Student: The target is a bacterial outer membrane lipoprotein BamD-like domain-containing protein: MRRTIDSTGGLAAAMLLFVTLSAAGCTGDKPKELLETAEFEERQMNLPHAKQLYEELVRQYPTSPEANTARARLAKLNRD

The starting binder is a nanobody: EVQLVESGGGLVQAGGSLRLSCVASGITGTIKLRAWYRQPPGNERDWVATILDSIIVYADSVKGRFTVSRDNAKNTLYLQMNSLEPEDTATYYCWDEENNIWGQGTLVTVSS

Co-folded model of the target and the binder:
Amino acid sequence: MRRTIDSTGGLAAAMLLFVTLSAAGCTGDKPKELLETAEFEERQMNLPHAKQLYEELVRQYPTSPEANTARARLAKLNRD
Amino acid sequence: EVQLVESGGGLVQAGGSLRLSCVASGITGTIKLRAWYRQPPGNERDWVATILDSIIVYADSVKGRFTVSRDNAKNTLYLQMNSLEPEDTATYYCWDEENNIWGQGTLVTVSS
């Protein structure tokens, strides 16, 4: 079976390490972290990425208080 | 002391309408972000609508039936609920982001 052209060496090992490290540390504040990151990206005018992060926040944490900000920001960005 | 007080709940027949009010007291400064939530009996709290400045966003299940409005002079947020269905039965809460406070809730019961 052919594999993709992507190497499993450096990138795969780094992604595995990130997955194992992050699984332990972020359970309490994920909606807040997503919101802060999305707001940072929006301030940097990285609007496609900011919208993606707001959409992820709403999708994964739809009842969280932070999702309210994300919904409002998305509505504003989609009008522009 | 900042408080939110919901009112306007009650018993209504399916297809009917109610208007809920959320009065804020003790707030100093501009109120930017508010939301309506609801908690059906025996279930988790669910998001209903968000208002930020002039932007209003609705949950899909209530879009077209519910309308949020605001009276800034009275520091009051409204939820106009039309075409009510039994599935809308819940305790309705308003929430203020800046102070991270909830009201006590107002019960809406929609009978078939």

With residues numbered sequentially along each chain, how does it sit?

Tutor: It rests against a helical stretch of the target and the preceding loop. The binder's L33, Y37, W47, T50 and W95 surround target N68, with Y37, W47 and T50 hydrogen bonding to it. Binder Y37 also reaches target T63, W95 lies against P65, and L33 and E97 meet T69. Further along, binder W47 and V57 cover target R71, L52 touches A72, and I55 lies against K76 and R79. All structures and outcomes here are computed, so they are plausible but untested by measurement.

Student: What does R34M do in the binder's CDR1?

Tutor: It ranks higher and becomes the current lead. Neither arginine nor methionine makes steady contact with the target, so the contacts do not explain the gain.

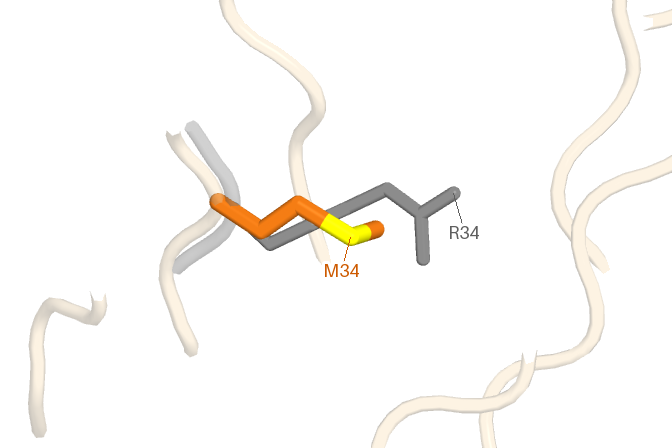
R34M, with no target residue near enough to draw; close-ups show old side chains in gray, new ones in orange and target residues in blue. These views use one predicted model apiece and draw its polar contacts as dashes; only those that persist from model to model count as bonds in the text.

Student: And L52E, in CDR2?

Tutor: It is predicted to strengthen binding and is kept. Glutamate lies against target A72 just as leucine does. Its negative charge may suit the nearby K76 and R79, though no salt bridge appears at this stage.

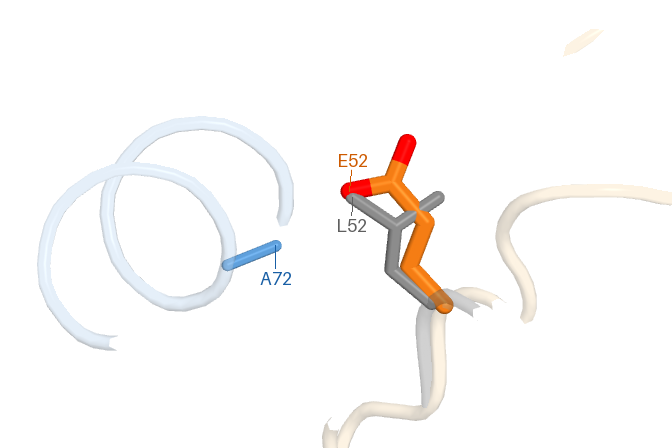
L52E beside target A72, with the old binder laid onto the new pose.

Student: What about L33Y in CDR1?

Tutor: That comes out far behind in the prediction. Leucine fits against target N68 and T69, whereas the tyrosine design has no reliable placement. The larger, more polar side chain may fit this spot poorly.

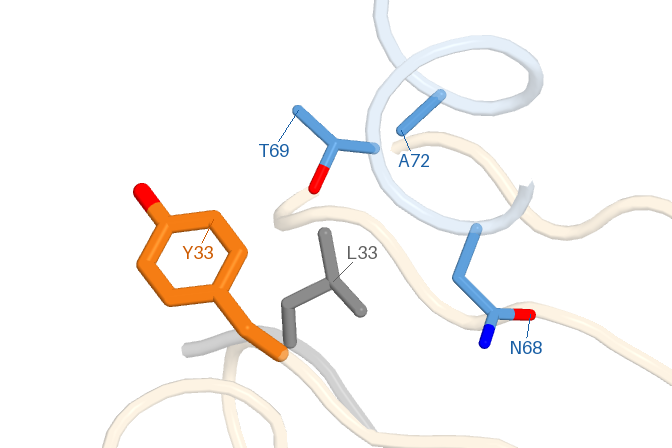
L33Y laid onto the earlier design's pose, near target N68, T69 and A72.

Student: How does E97K in CDR3 fare?

Tutor: It is predicted to be strongly advantageous and joins the current lead. By now the glutamate only grazes target T69, while lysine hydrogen bonds to it. Lysine's long, flexible chain probably helps its amino group reach the threonine.

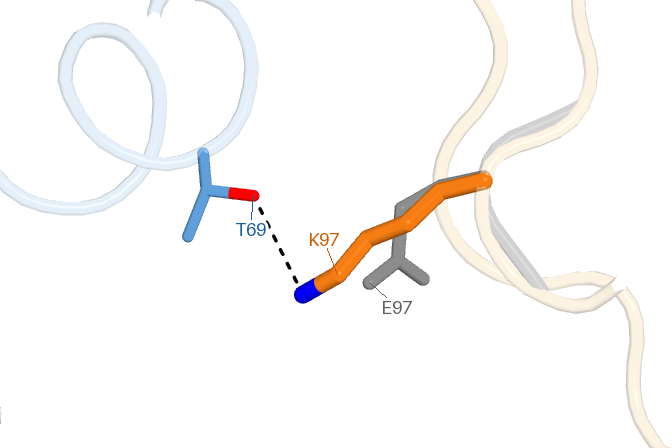
E97K beside target T69.

Student: What happens with T50A in CDR2?

Tutor: It ranks far lower. Alanine still touches target N68 but lacks the hydroxyl with which threonine hydrogen bonds to it. That suggests N68 needs a polar partner here.

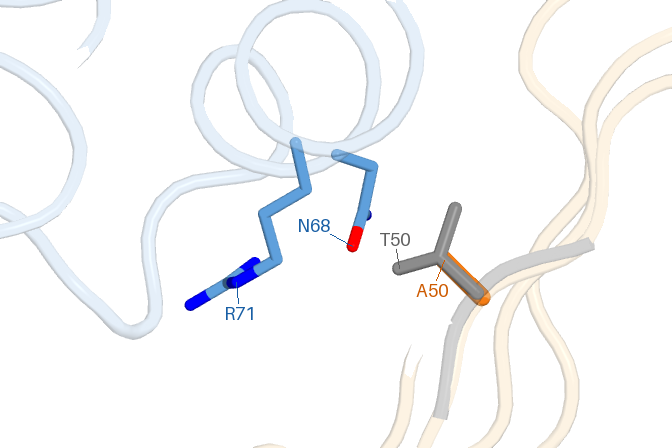
T50A near target N68 and R71.

Student: And L33T together with T50A?

Tutor: The pair is predicted to be severely damaging. Both original residues contact target N68, and with both replaced no dependable pose emerges. T50A is already costly alone, so the share of L33T is unclear.

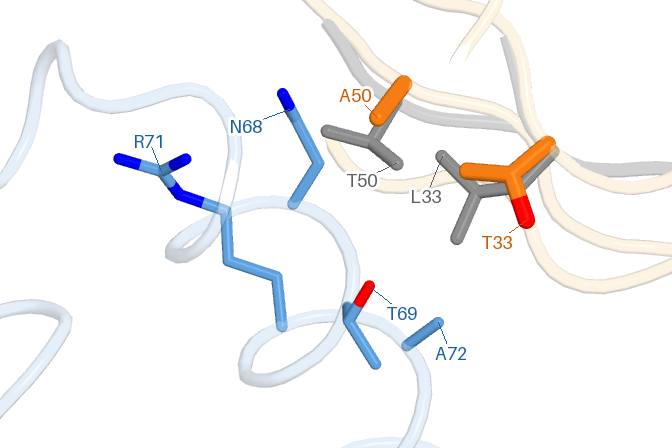
L33T and T50A laid onto the earlier design's pose, near target N68, T69, R71 and A72.

Student: What does S54T do in CDR2?

Tutor: It is predicted to be tolerated, with no clear gain, so the current lead stands. Serine only brushes target R79, and threonine makes no lasting contact, so little seems at stake in this swap.

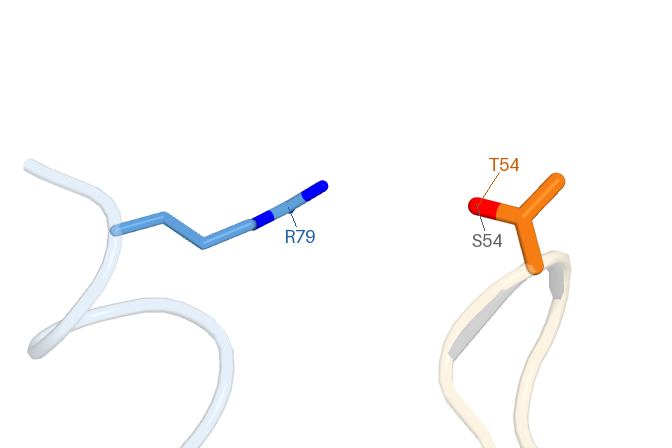
S54T near target R79.

Student: How about S54D with V57Q, both in CDR2?

Tutor: Together they are predicted to weaken binding greatly. The current lead has V57 against target R71 and S54 just skimming R79, but this design cannot be placed with confidence. Losing valine's compact nonpolar surface could be responsible, though this design alone cannot separate the mutations.

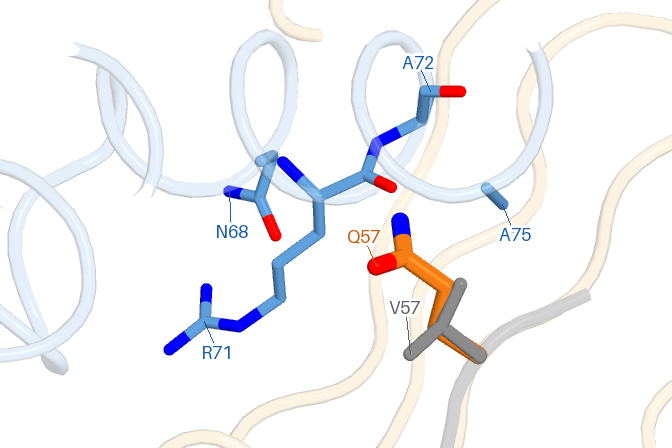
V57Q laid onto the earlier design's pose, near target N68, R71, A72 and A75.

Student: And S54D with I31L in CDR1?

Tutor: That comes out ahead in the prediction, and both mutations are carried forward. Aspartate turns serine's glancing contact with target R79 into a salt bridge, and binder L33 regains a contact with target T69 that had lapsed. Position 31 has no steady contact before or after. The charge pairing is a plausible cause, but neither mutation is isolated. It also makes V57Q the likelier problem in the previous design.

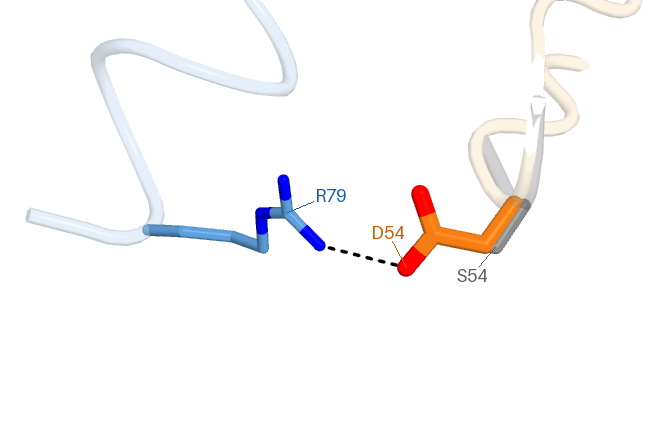
S54D beside target R79.

Student: What does L33H give?

Tutor: It ranks far below the current lead. Leucine's contacts with target N68 and T69 give way to an uncertain pose. A flat, polar ring is probably a poor substitute for a branched hydrocarbon here.

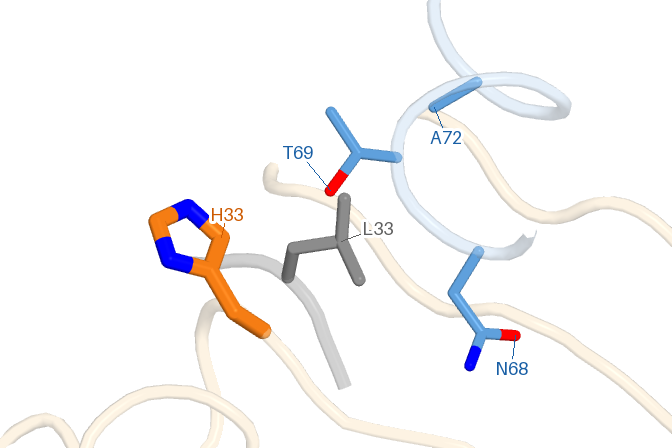
L33H near target N68, T69 and A72.

Student: And a small residue, L33S?

Tutor: It is predicted to be very damaging, again without a trustworthy pose. Serine is presumably too short and polar to cover target N68 and T69 as leucine does, so avoiding bulk is not enough.

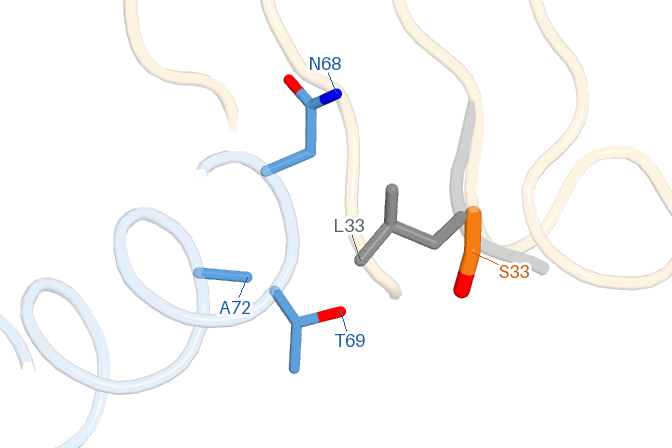
L33S laid onto the earlier design's pose, near target N68, T69 and A72.

Student: What about leucine's isomer, L33I?

Tutor: It is predicted to weaken binding. Isoleucine keeps the contact with target T69 but loses N68, and binder K97 loses its hydrogen bond to T69. Size and hydrophobicity are nearly unchanged, so the position of the branch seems to matter.

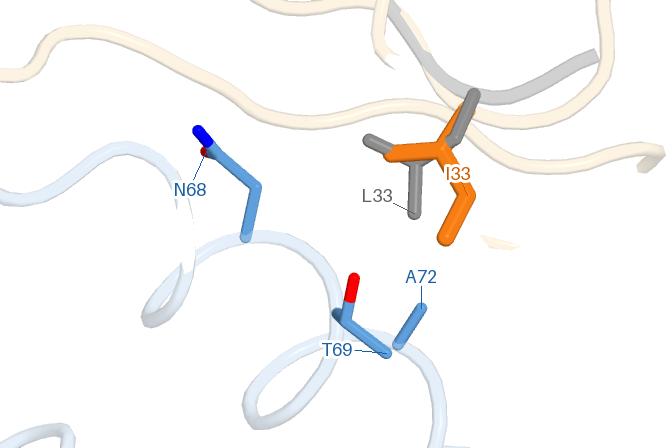
L33I near target N68, T69 and A72.

Student: How does I55W in CDR2 do?

Tutor: It ranks lower. Tryptophan lies against target A75, K76 and R79, as isoleucine does, but the salt bridge from binder D54 to R79 disappears. The large ring may disturb that pairing without reaching any new partner.

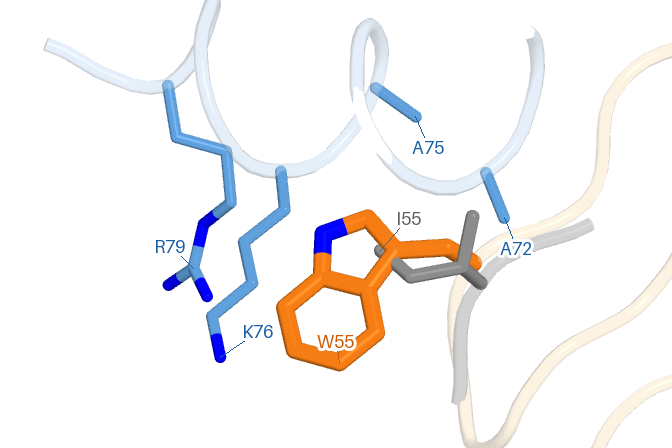
I55W near target A72, A75, K76 and R79.

Student: And L33F?

Tutor: It comes out behind in the prediction. Phenylalanine retains target N68 and T69 and adds A72, but binder Y37 loses a hydrogen bond to the backbone of target S64. The ring may shift the binder enough to cost more than it adds.

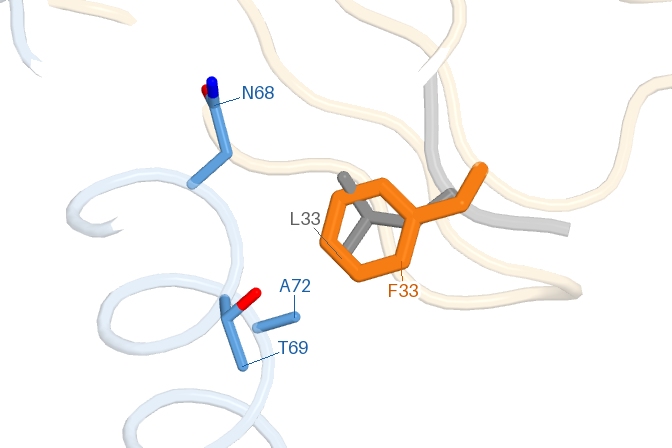
L33F near target N68, T69 and A72.

Student: What does D53E do in CDR2?

Tutor: It ranks about level and is not adopted. Aspartate has only a marginal contact with target K76, and glutamate has no steady one. An acid near a lysine does not guarantee a salt bridge.

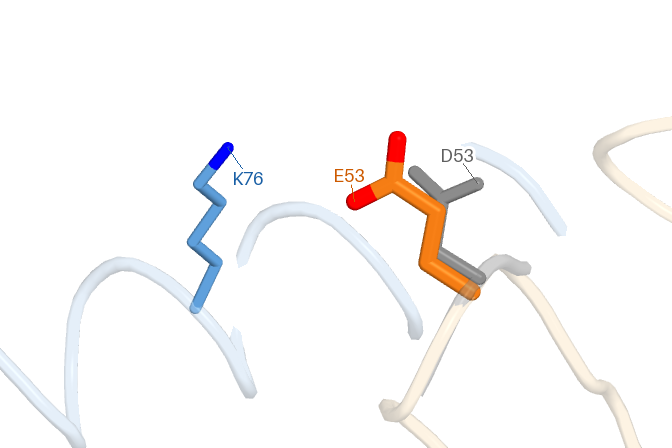
D53E near target K76.

Student: What about L33W?

Tutor: It is predicted to weaken binding sharply. No convincing pose remains to replace leucine's fit against target N68 and T69. Tryptophan is probably too bulky, consistent with the other rings at this position.

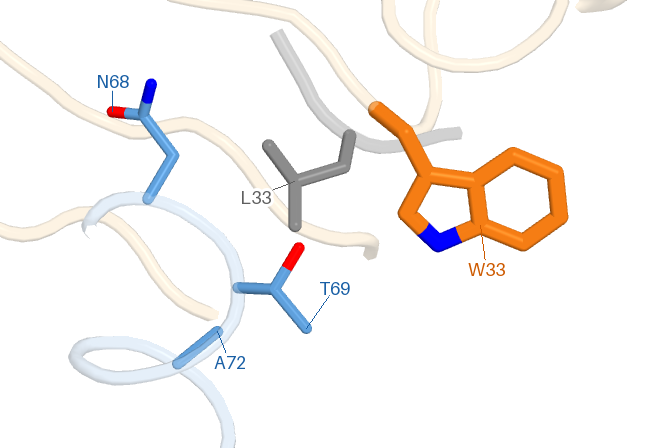
L33W near target N68, T69 and A72.

Student: How does E98T in CDR3 fare?

Tutor: It is predicted to be neutral, so the current lead stays. Neither residue engages the target steadily, which may be why removing the charge matters little.

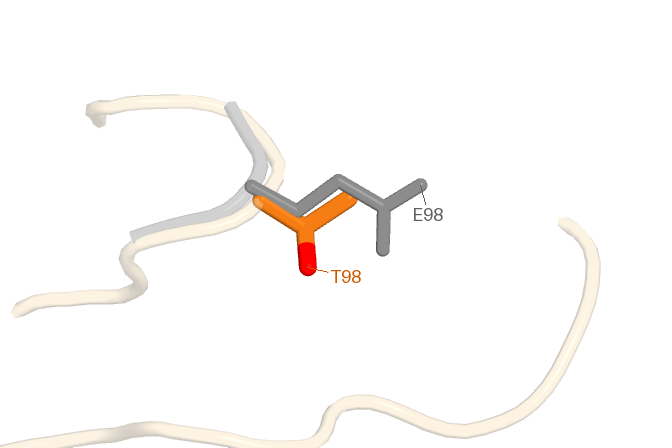
E98T, with no target residue near enough to draw.

Student: And N100D, also in CDR3?

Tutor: Its rank is essentially unchanged, and it is left out. Neither asparagine nor aspartate holds a contact with the target, so the added charge has no evident partner.

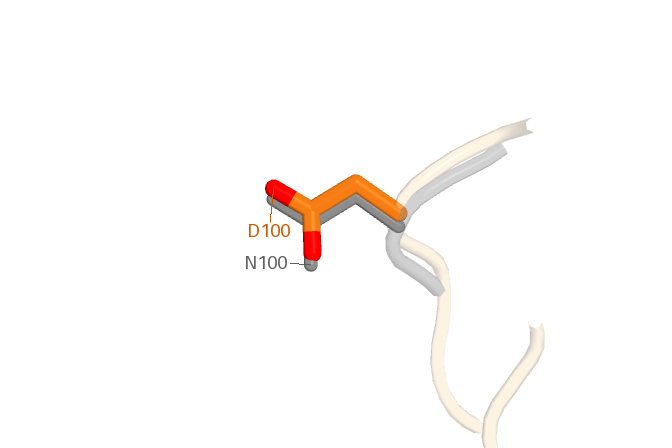
N100D, with no target residue near enough to draw.

Student: Which design is best overall?

Tutor: The one carrying I31L, R34M, L52E, S54D and E97K: EVQLVESGGGLVQAGGSLRLSCVASGITGTLKLMAWYRQPPGNERDWVATIEDDIIVYADSVKGRFTVSRDNAKNTLYLQMNSLEPEDTATYYCWDKENNIWGQGTLVTVSS

It ranks far above the start, with a confidently predicted interface in which binder E52 also forms a salt bridge with target K76.

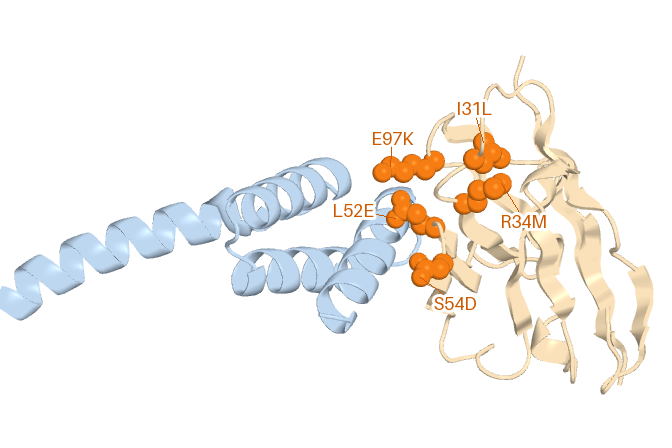
The whole final complex, with the target in pale blue, the binder in pale orange and the side chains that differ from the start as orange spheres.

Student: So what does this target want from a binder?

Tutor: The predictions favor a close fit around target N68, with leucine at binder position 33 and a hydrogen-bonding threonine at 50. Binder Y37, W47 and W95 complete that patch, though their importance is not probed by mutation. Lysine is favored at 97, opposite target T69. Toward the target's basic K76 and R79, the predictions favor acids at 52 and probably 54, with isoleucine at 55 and probably valine at 57, against R71.

They disfavor rings, small polar residues and even isoleucine at 33, losing the hydroxyl at 50, tryptophan at 55 and probably glutamine at 57. The mutations at 53, 98 and 100 make little predicted difference, while methionine at 34 is favored for reasons the contacts do not reveal.